# Editing a minibinder against an NADH:ubiquinone oxidoreductase subunit

The target was an NADH:ubiquinone oxidoreductase 30kDa subunit domain-containing protein from the TACK group of archaea, possibly one domain of it. Its site spanned several strands and neighboring helices.

Target sequence: MSELDEISKILEGIPHEVKKARERRIFVQVPSDKLWEAVRRLRDNVEAQHVVTITGIDTGENIELLYHLWSPKVKSLITVRTTVPRDSPSIRSIVDLIPGATLYEREVHDMLGVNFINHPNLARLLLPEDWPENLHPLRKDVKLEELRKLIFGR

Starting minibinder, 63 residues: MTELERKVEEFVKTLRENGIEVTYAVVVEHEGRKYIFAGVNGETWQFRAPMIDLVAETIIDMN

Folding the sequences together gives this model.
Amino acid sequence: MSELDEISKILEGIPHEVKKARERRIFVQVPSDKLWEAVRRLRDNVEAQHVVTITGIDTGENIELLYHLWSPKVKSLITVRTTVPRDSPSIRSIVDLIPGATLYEREVHDMLGVNFINHPNLARLLLPEDWPENLHPLRKDVKLEELRKLIFGR
Amino acid sequence: MTELERKVEEFVKTLRENGIEVTYAVVVEHEGRKYIFAGVNGETWQFRAPMIDLVAETIIDMN
């Protein structure tokens, strides 16, 4: 059974797509309301319990979240992709599954305004204390010049 | 030129060689950590600077 078939079987019952981009590089896409359960199953069944990082992308209509998980069992980086609406970005935190995700979720919250439900401490980690409350650096409506002035003062 | 500045230049060059539009890539330092903000194919990416090679590969693999 291929690693793609194994992963797809693990995710049975969750809407998903699985793609191997190249050796040791697997992408999994799931709906945001199934992300927590998908990560739980991957953690439990392929030892995907190391969060390398979490990447956030403002696509204009949505915010895409990329959870980069290392699986020693599959010997692959598994990137779990999911999408939340830009105007109400909310998703269940995975910190209760993988505590190492704590600071990465706080970074995404600070930069993109994503609400991580049940996160034990959502403090602004990366923004200056005088950062405008509704100005998130990674949102598409923030112009580069405005960002540079706020962060660098120039 | 710092090592990070060289890596950012390589990031932009590599993406453009793969046909990917990069409109900007800037380094932001905050509380002793460095981050990259990049405009890639009309979308805004933010990531920790040490992840720049992983993110470049991710962008290429997604396109």
């Amino acid at each position: 059974m291929s690693e793609l078939d194994e992963i797809s079987k693990i995710l049975e019952g969750i809407p998903h797509e699985v793609k191997k981009a190249r050796e040791r590089r697997i992408f999994v896409q799931v709906p945001s309301d199934k992300l927590w359960e998908a990560v739980r199953r991957l953690r439990d069944n392929v030892e995907a319990q190391h969060v390398v990082t979490i990447t956030g992308i403002d696509t204009g209509e949505n915010i895409e979240l990329l959870y980069h998980l290392w699986s020693p069992k599959v010997k692959s980086l598994i990137t779990v992709r999911t999408t939340v609406p830009r105007d109400s970005p909310s998703i269940r935190s995975i910190v209760d599954l993988i505590p190492g995700a704590t600071l990465y979720e706080r970074e995404v919250h600070d930069m993109l305004g994503v609400n991580f439900i049940n996160h034990p401490n959502l403090a602004r980690l990366l923004l200056p204390e005088d950062w405008p409350e509704n100005l998130h650096p990674l949102r598409k409506d923030v112009k580069l010049e405005e960002l540079r002035k706020l962060i660098f003062g120039r | 030129m710092t090592e990070l500045e060289r890596k950012v230049e390589e990031f932009v060059k590599t993406l453009r060689e793969n046909g990917i539009e990069v409109t900007y890539a800037v380094v932001v330092e905050h509380e002793g950590r460095k981050y990259i903000f990049a405009g890639v194919n009309g979308e805004t990416w933010q990531f920790r600077a040490p992840m720049i090679d992983l993110v470049a590969e991710t962008i290429i693999d997604m396109n």

The binder's third strand ran alongside the target strand bearing Asp58. Its second strand faced target Glu107 and Met111, and its second helix lay near target Arg22, Arg25 and Phe27. All structures and outcomes here were computed, and none was measured. Each mutant was made from, and compared with, the best design so far, called the template.

## Leu54Trp

Versus the template, Leu54Trp was predicted to bind far worse. In the binder's second helix, leucine had rested against target His68 and Leu77. Tryptophan made no lasting contact and the binder sat differently, suggesting that the ring was too bulky for this spot.

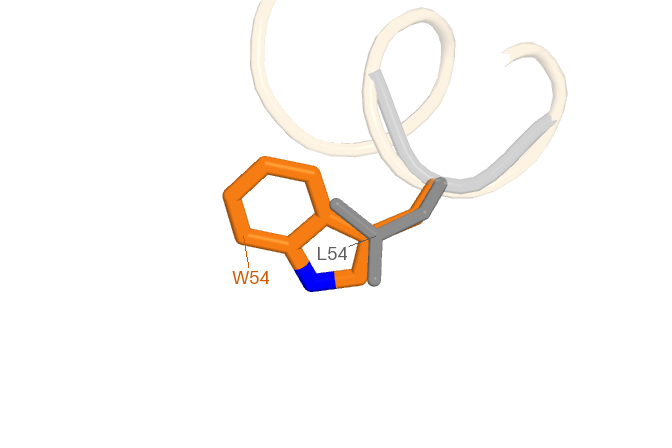
Leu54Trp with the old binder laid onto the new pose, old side chain gray and new orange; target residues, blue in close-ups, were too distant to draw. Each close-up shows one of several predicted models, with close polar atoms joined by dashes; the text counts only contacts that most of the models share.

## Thr58Glu and Asp61Tyr

The mutant with Thr58Glu and Asp61Tyr fell far below the template in predicted binding. In the second helix, Glu58 replaced a hydrogen bond to target Arg25 with a salt bridge and reached target His68. Tyr61, however, gave up aspartate's salt bridges to target Arg22 and Arg25. The binder shifted, and neither edit could be blamed alone.

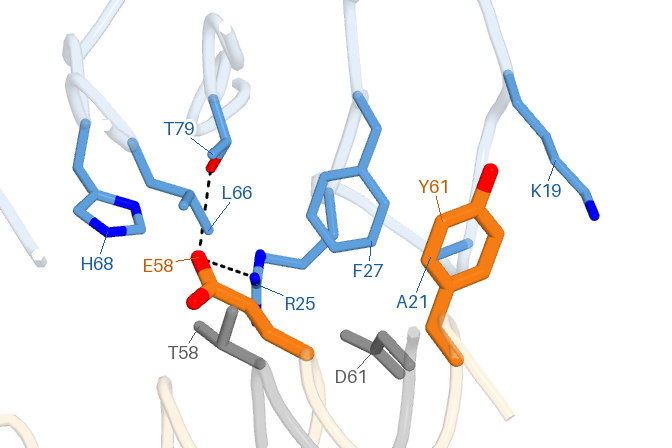
Thr58Glu and Asp61Tyr among target Lys19, Ala21, Arg25, Phe27 and His68.

## Glu31Gln and Tyr35Asp

When Glu31Gln and Tyr35Asp were introduced, the modelled complex was far weaker, with no reliable placement of the binder. Loop residue Glu31 had only grazed target Leu125, while second-strand Tyr35 had lain against target Glu107 and Leu126. Aspartate removed that ring and may have been repelled by the target's glutamate.

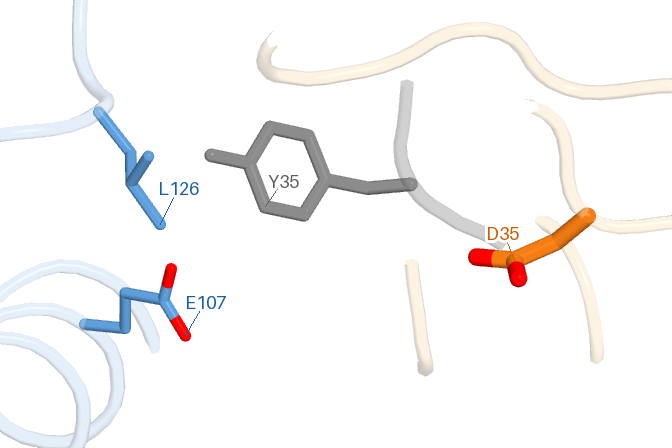
Tyr35Asp laid onto the earlier pose, beside target Glu107 and Leu126.

## Tyr35Thr

With Tyr35Thr, predicted binding appeared greatly diminished. Again the binder could not be placed reliably. Since threonine is neutral, losing the ring that covered target Glu107 and Leu126 was probably damaging even without charge repulsion.

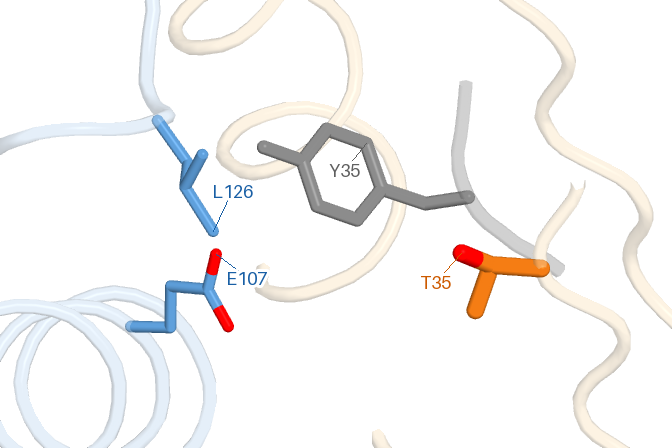
Tyr35Thr laid onto the earlier pose, beside target Glu107 and Leu126.

## Glu57Asp and Asp61Thr

Against the template, Glu57Asp with Asp61Thr roughly tied on predicted binding. Thr61 lost the salt bridges to target Arg22 and Arg25, though it hydrogen-bonded to the former. A helical turn away, Asp57 paired with both arginines, where glutamate had paired only with Arg22. One edit may have offset the other, and neither was kept.

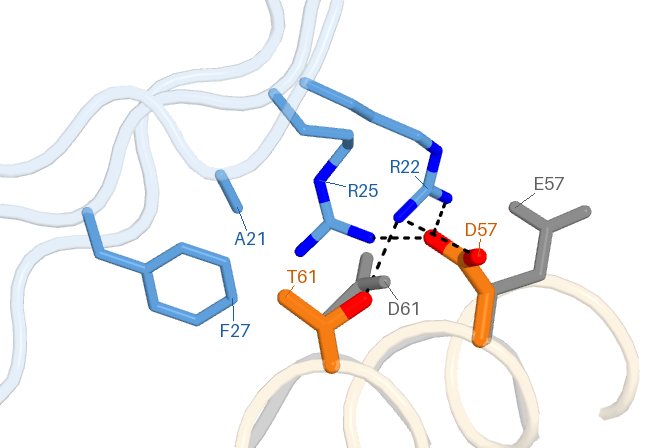
Glu57Asp and Asp61Thr with target Ala21, Arg22, Arg25 and Phe27.

## Leu54Met

The Leu54Met mutant was computed to bind about as strongly as the template. Methionine, flexible and similar in size to leucine, preserved the contacts with target His68 and Leu77. The starting design remained the template.

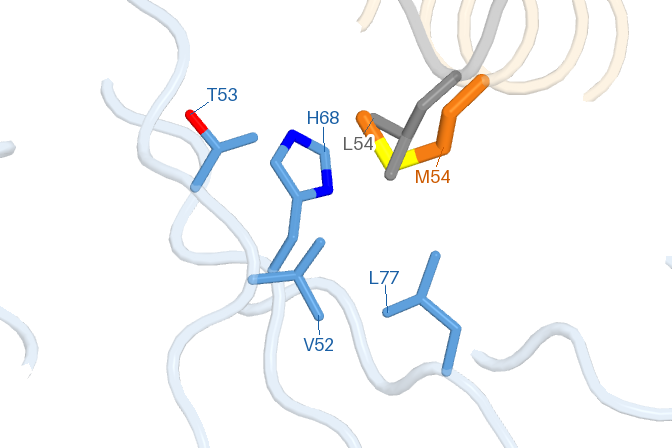
Leu54Met with target Val52, Thr53, His68 and Leu77.

## Tyr35Phe and Thr44Val

Versus the template, Tyr35Phe with Thr44Val was predicted to bind better. Phe35 stayed against target Glu107 and exchanged target Leu126 for Met111. In the third strand, Val44 kept the backbone hydrogen bond to target Asp58 but no longer touched target Leu138. Each edit removed a hydroxyl, which plausibly suited these partly nonpolar surroundings, although their contributions were not separated. Both were carried forward in the new template.

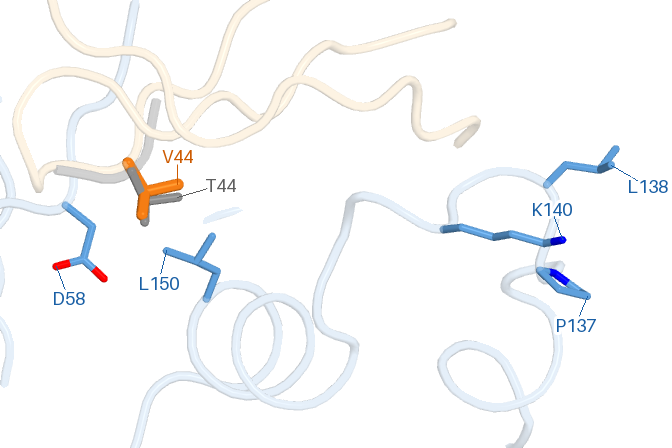
Thr44Val with target Asp58, Pro137, Leu138, Lys140 and Leu150.

## Val44Trp

The binder with Val44Trp greatly underperformed the new template in the prediction. Tryptophan retained the backbone bond to target Asp58 and added contacts with target Arg139 and Lys140. Elsewhere, binder His30 lost a hydrogen bond to target Asp110, and binder Glu31 a salt bridge to target Arg106. Accommodating the large ring may have disturbed the wider interface.

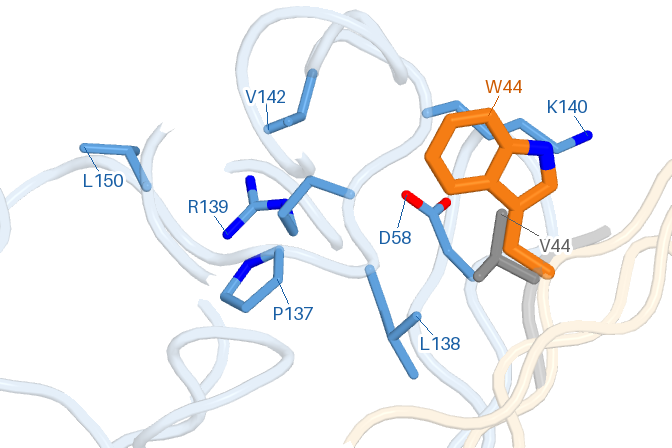
Val44Trp with target Asp58, Leu138, Arg139 and Lys140.

## Val44Ala and Leu54Tyr

When Val44Ala and Leu54Tyr were introduced, the computed complex was much weaker. Ala44 held the backbone bond to target Asp58. Tyr54 kept leucine's contact with target Leu77, reached target Arg25, and hydrogen-bonded to target His68 and Thr79. These contacts did not explain the loss, though a large aromatic at binder position 54 had fared poorly before.

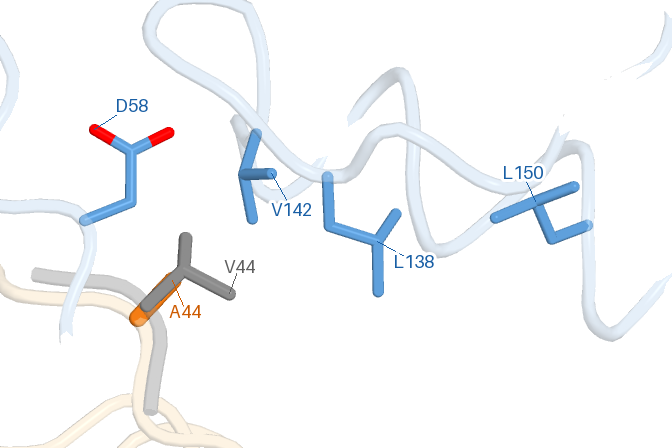
Val44Ala with target Asp58, Leu138, Val142 and Leu150.

## Arg33Asn and Trp45Tyr

In the presence of Arg33Asn and Trp45Tyr, modelled binding appeared diminished. Second-strand Arg33 had formed a salt bridge with target Glu107, which asparagine could not replace. Third-strand Trp45 had spanned target Thr55, Ile57 and Leu66, whereas the smaller tyrosine reached only Ile57. Either loss could have mattered.

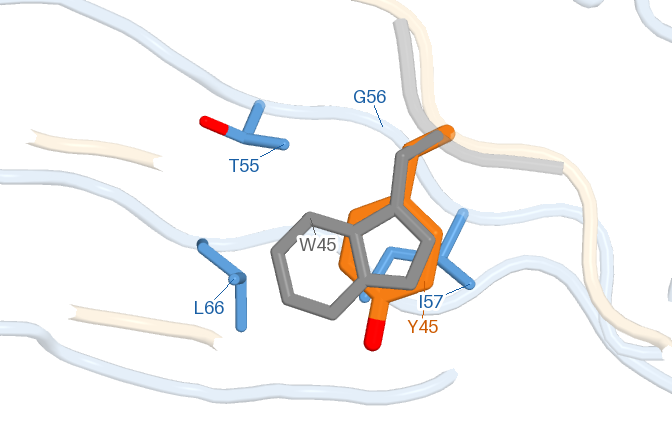
Trp45Tyr with target Thr55, Gly56, Ile57 and Leu66.

## Val44His and Thr58Asp

Against the template, Val44His with Thr58Asp lost heavily on predicted binding, and no dependable pose emerged. Binder Val44 had paired with the backbone of target Asp58, while binder Thr58 had hydrogen-bonded to target Arg25 and touched target Phe27. A larger polar group in the strand or a new charge in the helix may have been responsible.

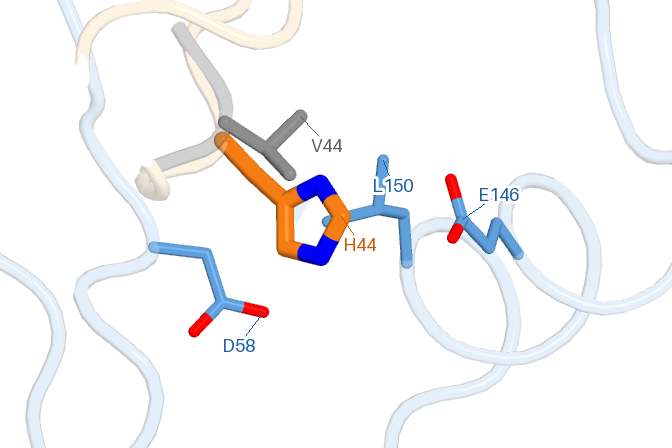
Val44His laid onto the earlier pose, near target Asp58, Glu146 and Leu150.

## Glu5Leu and Glu43Pro

The mutant carrying Glu5Leu and Glu43Pro was expected to bind far more weakly than the template, and its placement was uncertain. First-helix Glu5 had made no stable target contact, while third-strand Glu43 had lain against target Ile57 and Thr59. Proline restricts the backbone and lacks an amide hydrogen, so it may have distorted the pairing strand, but it was not tested alone.

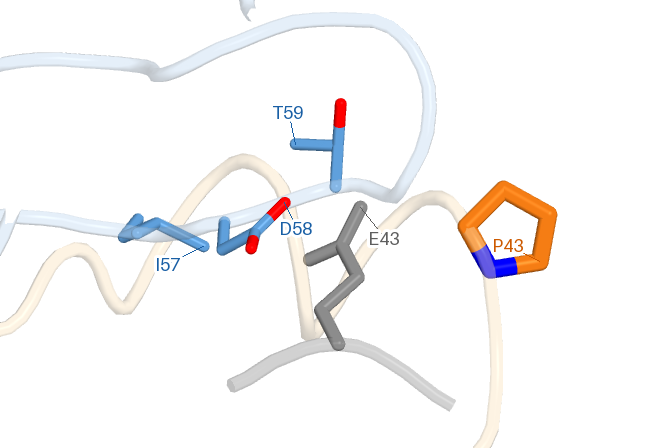
Glu43Pro laid onto the earlier pose, beside target Ile57, Asp58 and Thr59.

## Glu43Asn and Arg48Lys

Versus the template, Glu43Asn with Arg48Lys was predicted to bind worse. Asn43 still touched target Ile57 and Thr59. Farther along the strand, Lys48 kept the contact with target Tyr104 and the salt bridge to target Glu107, but no longer packed against that glutamate. Arginine's broad, flat end may have fitted better, though the charge lost at position 43 could also have counted.

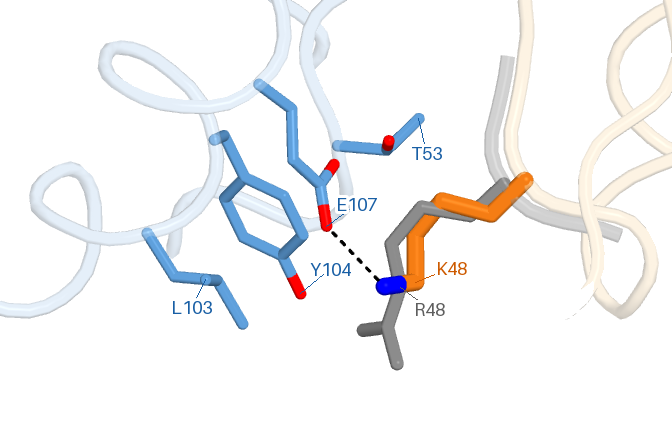
Arg48Lys with target Thr53, Leu103, Tyr104 and Glu107.

## Glu43Asp and Phe47Met

The binder with Glu43Asp and Phe47Met fell far short of the template in predicted binding and found no convincing pose. Aspartate shortened the side chain that had met target Ile57 and Thr59. Phe47 had only brushed target Thr55, so any role it played may have been in supporting the binder's fold. The cause remained unresolved.

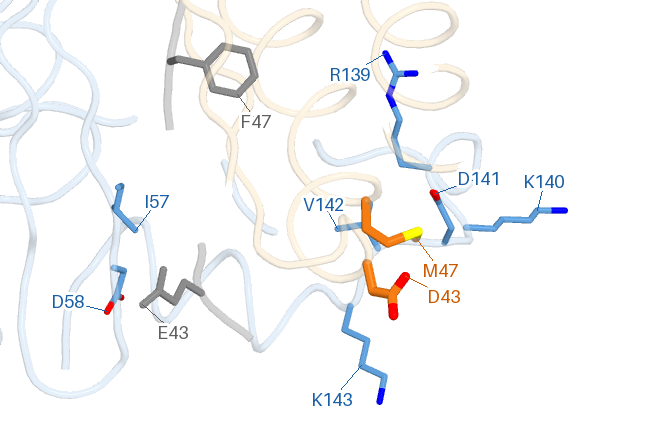
Glu43Asp and Phe47Met laid onto the earlier pose, with target Ile57, Asp58, Arg139 and Lys140.

## Asp61Ser

When Asp61Ser was introduced, the modelled complex was weaker. Serine kept the backbone hydrogen bond to target Lys19 and hydrogen-bonded to target Arg22, but lost the salt bridges to target Arg22 and Arg25. Binder Glu57 picked up Arg25, apparently without making up the difference. Negative charge therefore seemed useful here, and the earlier tie with threonine may have depended on the accompanying Glu57Asp.

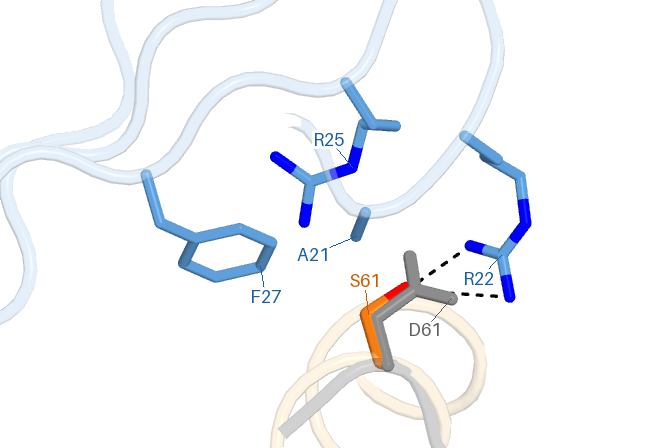
Asp61Ser with target Ala21, Arg22, Arg25 and Phe27.

## Gln46Ile

With Gln46Ile, computed binding appeared reduced. Like glutamine, this third-strand isoleucine bonded to the backbone of target Gly56 and touched target Met111 and Leu112. The contacts offered no explanation, but hydrophobicity alone was evidently not enough.

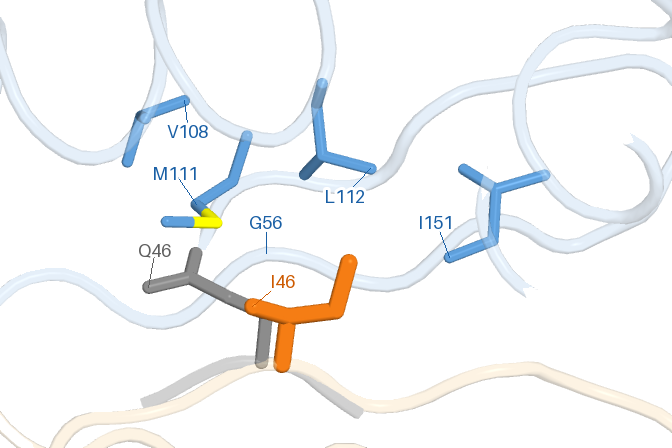
Gln46Ile with target Gly56, Val108, Met111, Leu112 and Ile151.

## Phe37His and Phe47Tyr

Against the template, Phe37His with Phe47Tyr lost by a wide margin on predicted binding. Second-strand Phe37 had nestled among target Met111, Leu147 and Ile151, whereas histidine touched only target Leu138. Tyr47 made no persistent target contact. A polar ring probably suited the hydrophobic patch poorly, although Phe47Tyr may have contributed.

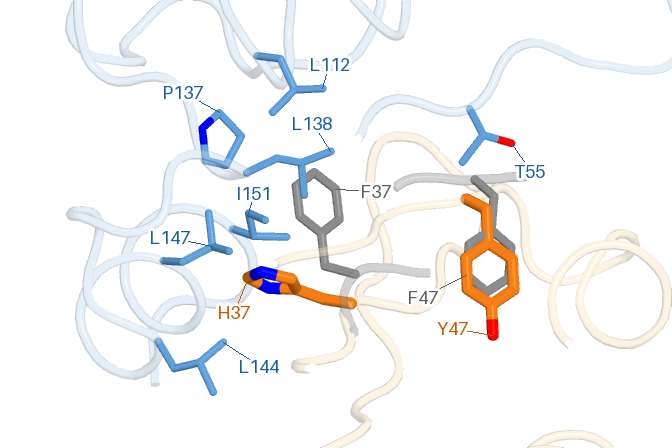
Phe37His and Phe47Tyr with target Thr55, Leu138, Leu147 and Ile151.

## Gln46Phe

The Gln46Phe mutant was predicted to bind more strongly than the template. Phenylalanine preserved the backbone bond to target Gly56 and the contacts with target Met111 and Leu112, and extended to target Glu107 and Val108. Its ring apparently covered helical surface that neither glutamine nor the shorter, branched isoleucine reached. This edit was kept.

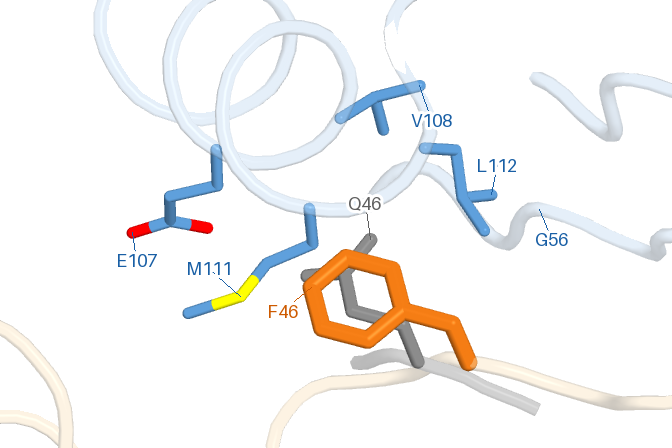
Gln46Phe with target Gly56, Glu107, Val108, Met111 and Leu112.

## The final design and what the target wanted

The best design combined Tyr35Phe, Thr44Val and Gln46Phe, and was predicted to bind far better than the start, with a confidently modelled interface.

Final sequence: MTELERKVEEFVKTLRENGIEVTYAVVVEHEGRKFIFAGVNGEVWFFRAPMIDLVAETIIDMN

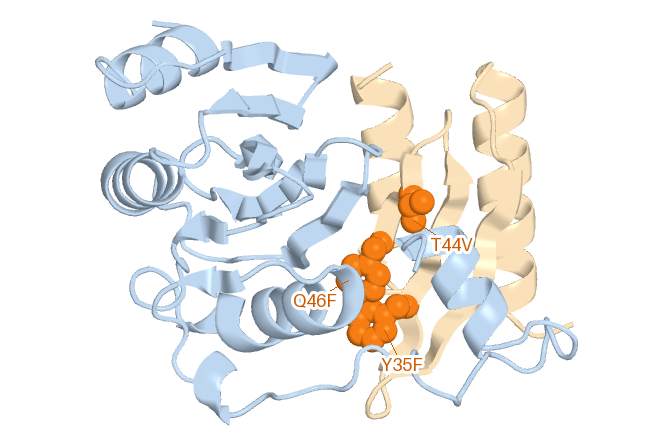
The final complex, target pale blue and binder pale orange, with side chains that differ from the start as orange spheres.

The predictions favored a binder strand paired through positions 44 and 46 with the backbone of target Asp58 and Gly56, and phenylalanines at binder positions 35, 37 and 46 gathered around target Met111. Compact valine suited position 44. Paired edits suggested retaining binder Glu43 and Trp45 over target Ile57, and binder Arg33 and Arg48 beside target Glu107.

In the binder's second helix, the predictions favored leucine or methionine at 54 and an aspartate, as at 61, within reach of target Arg22 and Arg25. Support for threonine at 58 came only from paired edits.

The edits to avoid were tryptophan at binder position 44 or 54, a small polar residue at 35, isoleucine at 46 and serine at 61, and probably histidine at 37 and proline in the pairing strand.